Scientist: Which surface of the target does this nanobody cover? The target is an HMG box domain-containing protein from Stentor coeruleus.

Target sequence: MKAPKKPLSAFMIFSIEKRQDVAQEHPEFRANDILKTIALMWKNMSDDEKHVYNQLQKEGRQAYEQEIAVYNQKNMNANIRATNNQRGNDDDSDDYDAC

Starting nanobody: QVKLQESGGGLVQPGESLTLSCAVSVRISDDYAYGWYRQAPGKQREMVASIVPGGVTIYLDSVKGRFTVSRDNTKNTVKLQMNSLKPEDTAIYYCNALEISGGGFLDYWGQGTQVTVSS

Predicted complex (target, then binder):
């Protein structure tokens, strides 16, 4: 079972939204030039302009927190099952889910 | 290398709906943002909708509330539900996969599917 990925930053969300506009305005730019331009745009934005991206990041963080909680529960259950399967030969396993 | 194939375009009347579908050749994952771009005649390609790692969705302001992007991990498809279509939505719609992990951005594009809303 694969761990959930951490949420994108507000800057990364902005970058995904803006990158094609920048690329089309500057057909000569390489990828690093595009990212540098987006970073300068972000740096010059006001807090009000950043607000929508901060809200999107918050949504992603909330979704991640729910997903990581489910992942940790399933991983804990899988560890308990693996520990039980091995107890025929070894019964001193420590399991931190009992705190 | 990700291959993308769009389907579902066509000719419709204003106010009607279409669903675009995009088959993805690799398993859908959070290593990518998946999205839809469109290009109308004489205009630059613009982002319509994207679903980014973690499931957050981004929409062009003019389509908010009318369009919904989604992904189906079991069918390996990305969909764009387009409701209340307007003539200004007429364009070639492209599926896009954007690889984010690995320290950079790498785009994969489909061939496009035409959507025409009669005026």
């Amino acid at each position: 079972m694969k761990a959930p990925k951490k949420p994108l930053s507000a800057f990364m969300i902005f970058s995904i939204e803006k990158r094609q506009d920048v690329a089309q305005e500057h057909p000569e730019f390489r990828a690093n030039d595009i990212l540098k331009t987006i970073a300068l745009m972000w740096k010059n934005m006001s807090d009000d302009e950043k607000h929508v991206y901060n809200q999107l990041q918050k949504e992603g963080r909330q979704a991640y927190e729910q997903e990581i909680a489910v992942y940790n529960q399933k991983n804990m259950n899988a560890n308990i099952r693996a520990t039980n399967n091995q107890r025929g030969n070894d019964d001193d396993s420590d399991d931190y889910d009992a705190c | 290398q990700v291959k993308l194939q769009e389907s579902g375009g066509g000719l419709v009347q204003p106010g009607e709906s279409l669903t675009l579908s995009c088959a993805v050749s690799v398993r859908i994952s959070d290593d990518y943002a998946y999205g839809w771009y469109r290009q109308a005649p004489g205009k630059q390609r613009e982002m319509v909708a994207s679903i980014v790692p973690g499931g957050v969705t981004i929409y062009l302001d003019s389509v908010k509330g009318r369009f919904t992007v989604s992904r189906d991990n079991t069918k390996n498809t990305v969909k764009l539900q387009m409701n209340s279509l307007k003539p200004e939505d007429t364009a070639i719609y492209y599926c896009n996969a954007l690889e984010i992990s690995g320290g950079g951005f790498l785009d994969y594009w489909g061939q496009g599917t035409q959507v025409t809303v009669s005026s």

Colleague: It covers the target's loop around Lys5 and Leu8, and helical stretches from Met12 to Gln24 and Leu56 to Glu67. Numbering is sequential along each chain, with no antibody scheme. All structures and outcomes here are computed, not measured. Each candidate is built on the best design so far, the reference.

Scientist: What about tyrosine in place of the binder's Asp31 and glutamate in place of Ser50?

Colleague: Asp31 forms a salt bridge with target Lys5, while Ser50 grazes target Ile16. The candidate ranks far lower. Tyr31 meets Lys5 without pairing charges, and Glu50 sets a charge against hydrophobic Ile16. Either could be costly.

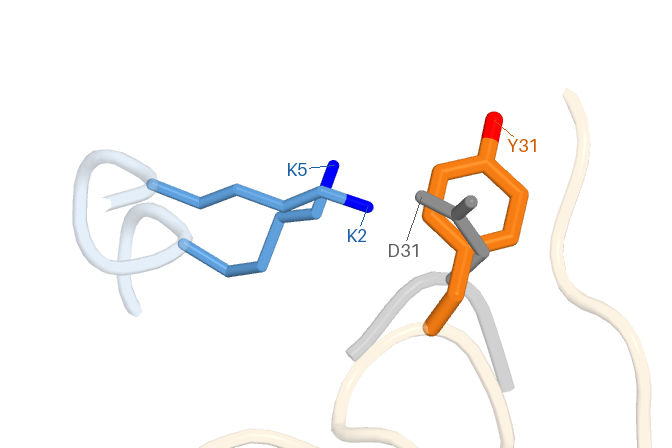
Tyrosine in place of Asp31 near target Lys2 and Lys5, with the old side chain gray, the new orange and target residues blue. Only one of the repeated predictions is pictured each time, with dashes for its possible hydrogen bonds; the discussion ignores those that don't recur across predictions.

Scientist: And tyrosine in place of Pro53, with glutamine in place of Ile58?

Colleague: Pro53 rests on target Leu8, and Ile58 on target Ile13 and Glu17. Predicted binding is greatly reduced. No reliable pose emerges, so contacts cannot explain why.

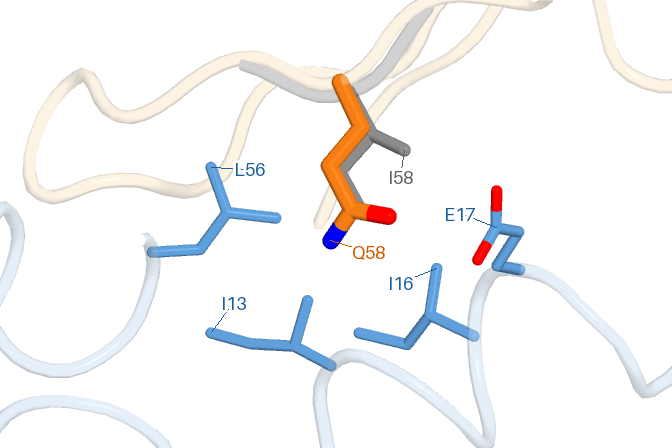
Glutamine in place of Ile58, overlaid on the reference pose near target Ile13 and Glu17.

Scientist: Tyrosine in place of Asp30, and tryptophan in place of Asp107?

Colleague: Asp30 touches target Lys5; Asp107 forms a salt bridge with target Arg19 and a hydrogen bond with Gln20. This comes out far behind in the prediction. Its placement is uncertain, though losing the charge pair plausibly contributes.

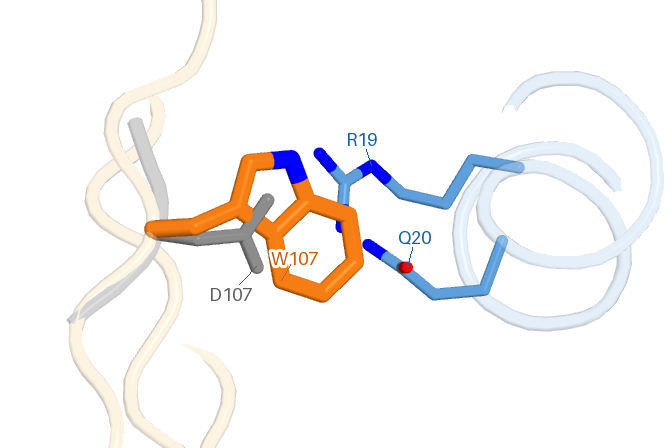
Tryptophan in place of Asp107, overlaid on the reference pose near target Arg19 and Gln20.

Scientist: How about leucine in place of both Val52 and Ile100?

Colleague: Val52, in CDR2, contacts target Leu8 and Ile16; Ile100, in CDR3, brushes target Met12 and Ile16. This ranks higher and becomes the reference. Leu52 also reaches target Ile13, and Leu100 settles against Ile16. Fuller hydrophobic packing probably helps, though neither change can be credited alone.

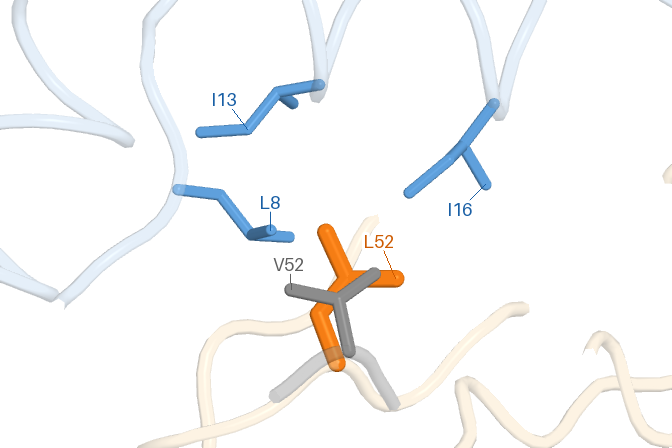
Leucine in place of Val52, with target Leu8, Ile13 and Ile16.

Scientist: Glycine in place of Asp30, with tyrosine in place of Asp31?

Colleague: Both aspartates contact target Lys5, and Asp30 lies near the like-charged target Glu67. The modelled interaction gets weaker. Tyr31 touches target Lys5 and Leu8 and hydrogen-bonds to the Lys6 backbone, but that may not repay the lost salt bridge and Asp30's packing.

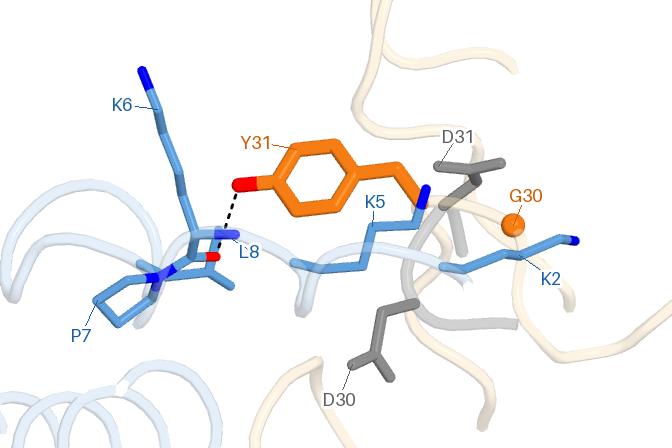
Glycine in place of Asp30 and tyrosine in place of Asp31, near target Lys5, Lys6 and Leu8.

Scientist: What happens with tyrosine in place of Gly54 and tryptophan in place of Phe105?

Colleague: Gly54 scarcely reaches target Ala63 and Glu67; Phe105 lies against target Met12, Ser15, Arg19 and Leu35. The pair comes out ahead in the prediction and is carried forward. Tyr54 hydrogen-bonds to the target's Lys5 backbone and contacts Lys5, Pro7, Ala63, Tyr64 and Glu67. Trp105 trades Leu35 for target Ile16. The added rings probably fill vacant space, though their contributions are not separated.

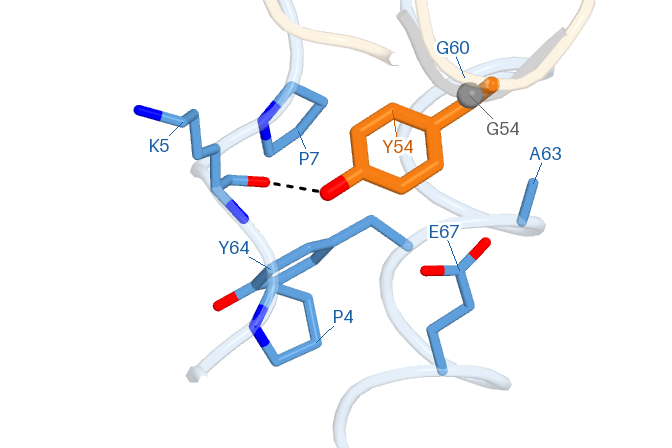
Tyrosine in place of Gly54, among target Lys5, Pro7, Ala63, Tyr64 and Glu67.

Scientist: Proline in place of Asp31, and asparagine in place of Tyr54?

Colleague: Asp31 pairs with target Lys5, and Tyr54 spans the target's loop and helix. This is predicted to be severely damaging. There is no dependable pose, but removing both charge and ring is a plausible cause.

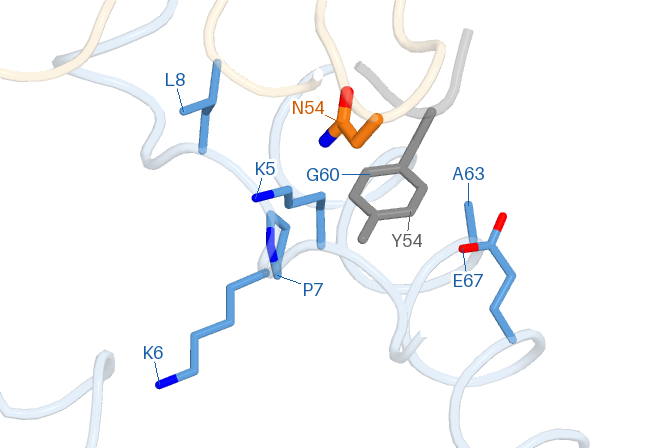
Asparagine in place of Tyr54, near target Lys5, Pro7 and Ala63.

Scientist: And histidine in place of Ile58, with glutamine in place of Leu98?

Colleague: Ile58 now leans on target Glu17, and Leu98 on target Ile16 and Arg19. The candidate ranks much lower. His58 hydrogen-bonds to Glu17, and Gln98 to Arg19 and the Ile16 backbone. Such bonds may not cover the cost of stripping water from polar groups.

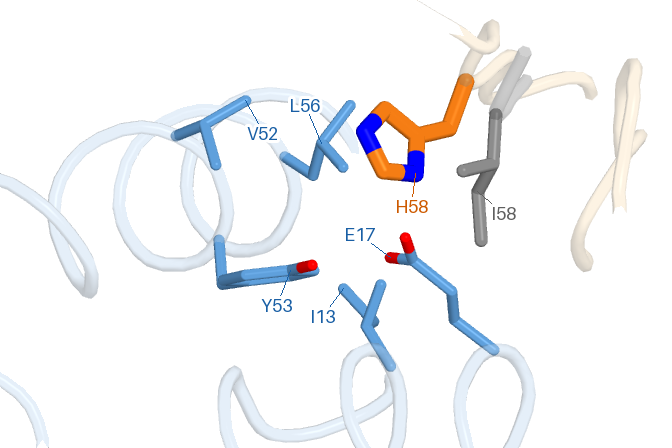
Histidine in place of Ile58, near target Glu17, Tyr53 and Leu56.

Scientist: Isoleucine in place of Leu52, and leucine in place of Ile58?

Colleague: Leu52 covers target Leu8, Ile13 and Ile16, while Ile58 meets target Glu17. Predicted binding is about unchanged, so the reference stays. Ile52 keeps those partners and Leu58 shifts to target Ile13 and Leu56, suggesting that similar hydrophobic shapes suffice.

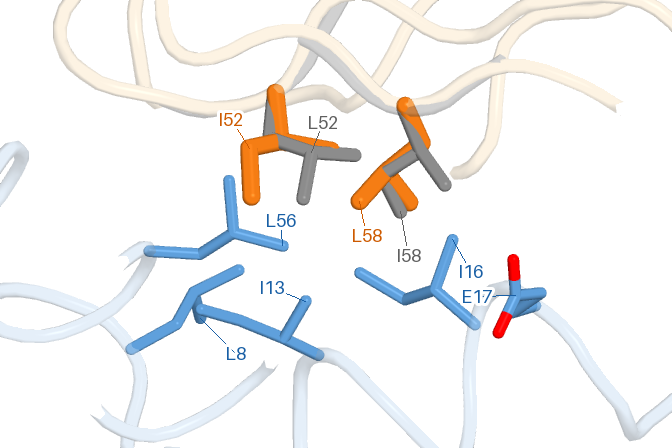
Isoleucine in place of Leu52 and leucine in place of Ile58, near target Leu8, Ile13 and Leu56.

Scientist: What of lysine in place of Tyr54, with tryptophan in place of Asp107?

Colleague: Tyr54 sits by target Pro7 and Tyr64; Asp107 holds target Arg19 and Gln20. The modelled interaction gets much weaker. No trustworthy pose results, perhaps because two anchors go at once.

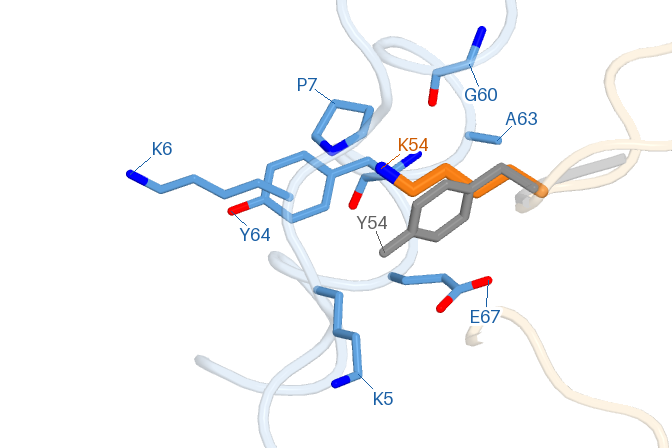
Lysine in place of Tyr54, overlaid on the reference pose near target Pro7, Tyr64 and Glu67.

Scientist: Tyrosine in place of Asp31, and histidine in place of Tyr54?

Colleague: Asp31 pairs with target Lys5, whose backbone bonds to Tyr54. The changes are predicted to be tolerated, ranking about level, and are not kept. His54 retains the backbone bond and adds a hydrogen bond to target Glu67. Tyr31 merely touches Lys5, so that salt bridge seems dispensable in this combination.

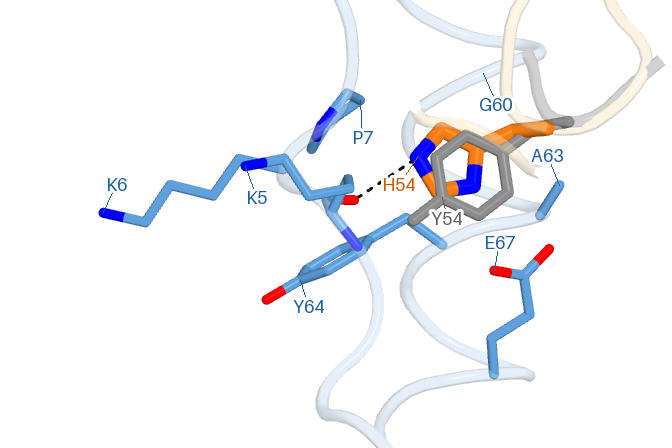
Histidine in place of Tyr54, near target Lys5, Pro7, Tyr64 and Glu67.

Scientist: And asparagine in place of both Ile58 and Asp107?

Colleague: Ile58 contacts target Glu17, and Asp107 target Arg19 and Gln20. Predicted binding is sharply reduced. Asn58 hydrogen-bonds to Glu17; Asn107 keeps Gln20 but loses the salt bridge. The missing charge, the polarity at binder position 58, or both may be responsible.

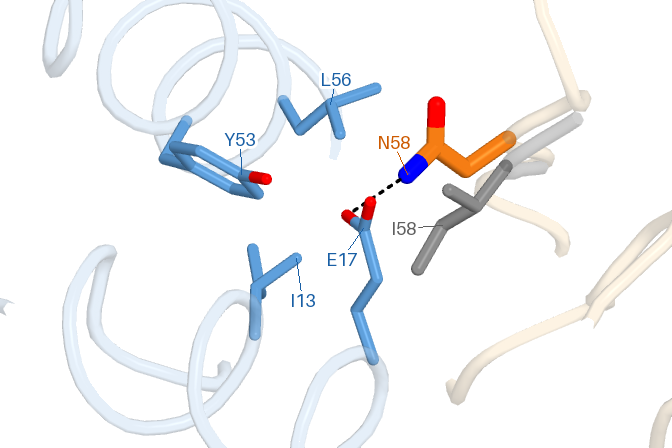
Asparagine in place of Ile58, near target Glu17 and Leu56.

Scientist: How about proline in place of both Val56 and Leu98?

Colleague: Val56 rests against target Leu56 and Glu59, and Leu98 against target Ile16 and Arg19. This falls far behind in the prediction. Pro56 touches target Glu59 and Gly60, while Pro98 hardly reaches the helix. Binder Leu52 and Ile58 also lose contacts, suggesting the prolines distort the binding face.

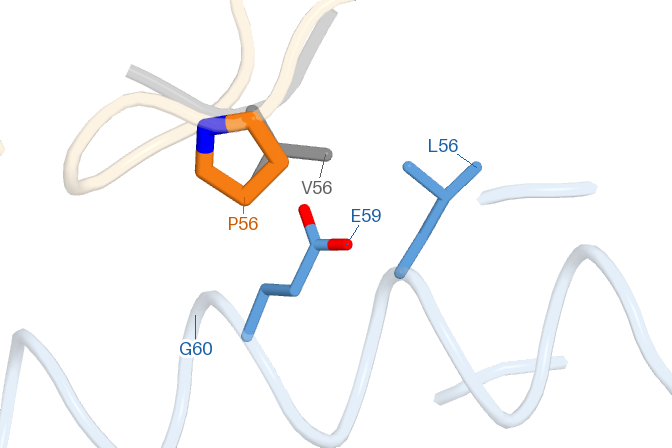
Proline in place of Val56, with target Leu56, Glu59 and Gly60.

Scientist: Asparagine in place of Asp30, and glutamine in place of Leu106?

Colleague: Asp30 sits near target Glu67, and Leu106 has no lasting target contact. The candidate ranks about the same, leaving the reference in place. Asn30 skims Glu67 and Gln106 remains unengaged, so the repulsion removed was probably minor.

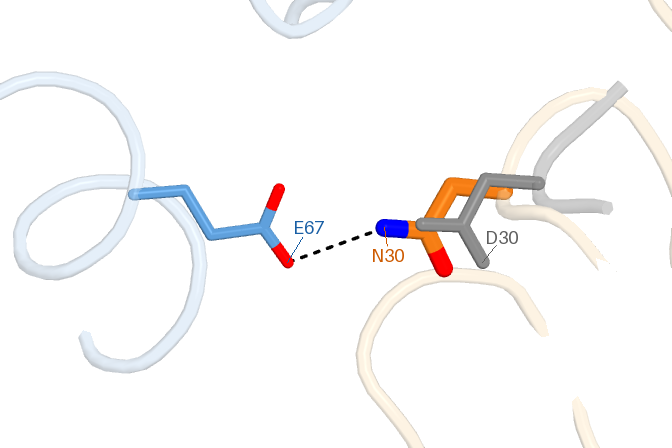
Asparagine in place of Asp30, beside target Glu67.

Scientist: Glutamine in place of Tyr54, with phenylalanine in place of Val56?

Colleague: Tyr54's partners include target Pro7, Ala63 and Tyr64; Val56's are target Leu56 and Glu59. This pair is predicted to be highly damaging. Gln54 keeps the bond to the target's Lys5 backbone but packs only against Ala63, while Phe56 reaches target Ile13, Leu56 and Gly60. Lost ring packing or the phenylalanine's bulk could explain it.

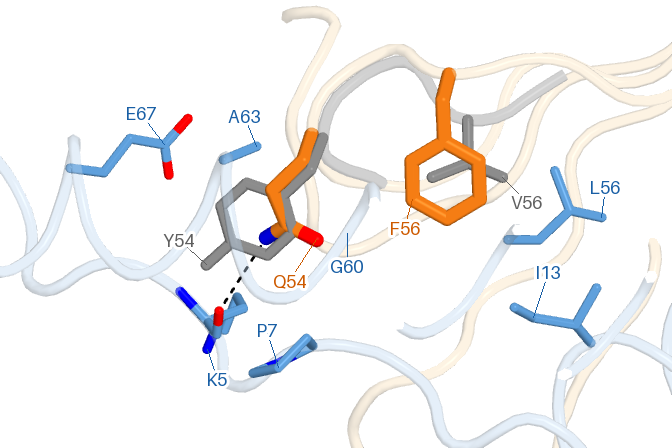
Glutamine in place of Tyr54 and phenylalanine in place of Val56, near target Lys5, Ile13, Leu56 and Ala63.

Scientist: And valine in place of Leu52, with histidine in place of Tyr54?

Colleague: Leu52 touches target Leu8, Ile13 and Ile16; Tyr54 lies between target Lys5 and Glu67. The modelled interaction holds roughly steady, and the reference stands. Val52 gives up Ile13, while His54 contacts target Pro7 and Tyr64 and bonds to Glu67 and the Lys5 backbone. Histidine's ring again appears a workable substitute.

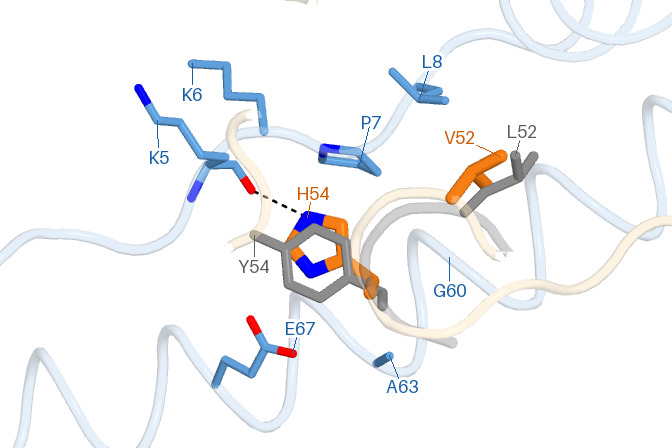
Valine in place of Leu52 and histidine in place of Tyr54, near target Lys5, Pro7, Leu8 and Glu67.

Scientist: Which design is best overall?

Colleague: The one carrying Leu52, Tyr54, Leu100 and Trp105, which ranks far above the start and has a confidently predicted interface.

Its sequence: QVKLQESGGGLVQPGESLTLSCAVSVRISDDYAYGWYRQAPGKQREMVASILPYGVTIYLDSVKGRFTVSRDNTKNTVKLQMNSLKPEDTAIYYCNALELSGGGWLDYWGQGTQVTVSS

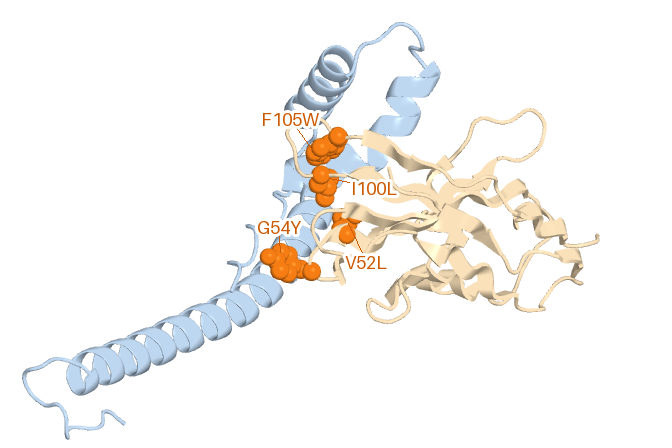
The whole final complex, target pale blue and binder pale orange, with side chains that differ from the start as orange spheres.

Scientist: So what does this target want from a binder?

Colleague: The predictions favor aliphatic side chains at binder positions 52, 58, 98 and 100, and tryptophan at 105, covering target Leu8 and the helix around Ile16. At binder position 54 they favor a hydrogen-bonding ring, tyrosine or histidine, beside target Pro7 and Tyr64. They also favor keeping binder Asp107 opposite target Arg19, whereas binder Asp31's salt bridge looks more negotiable.

Because the changes come in pairs, individual lessons are inferences. Still, the predictions argue against polar residues at binder positions 58 and 98, losing the ring at 54 or the charge at 107, added bulk at 56, and new prolines in the binding face.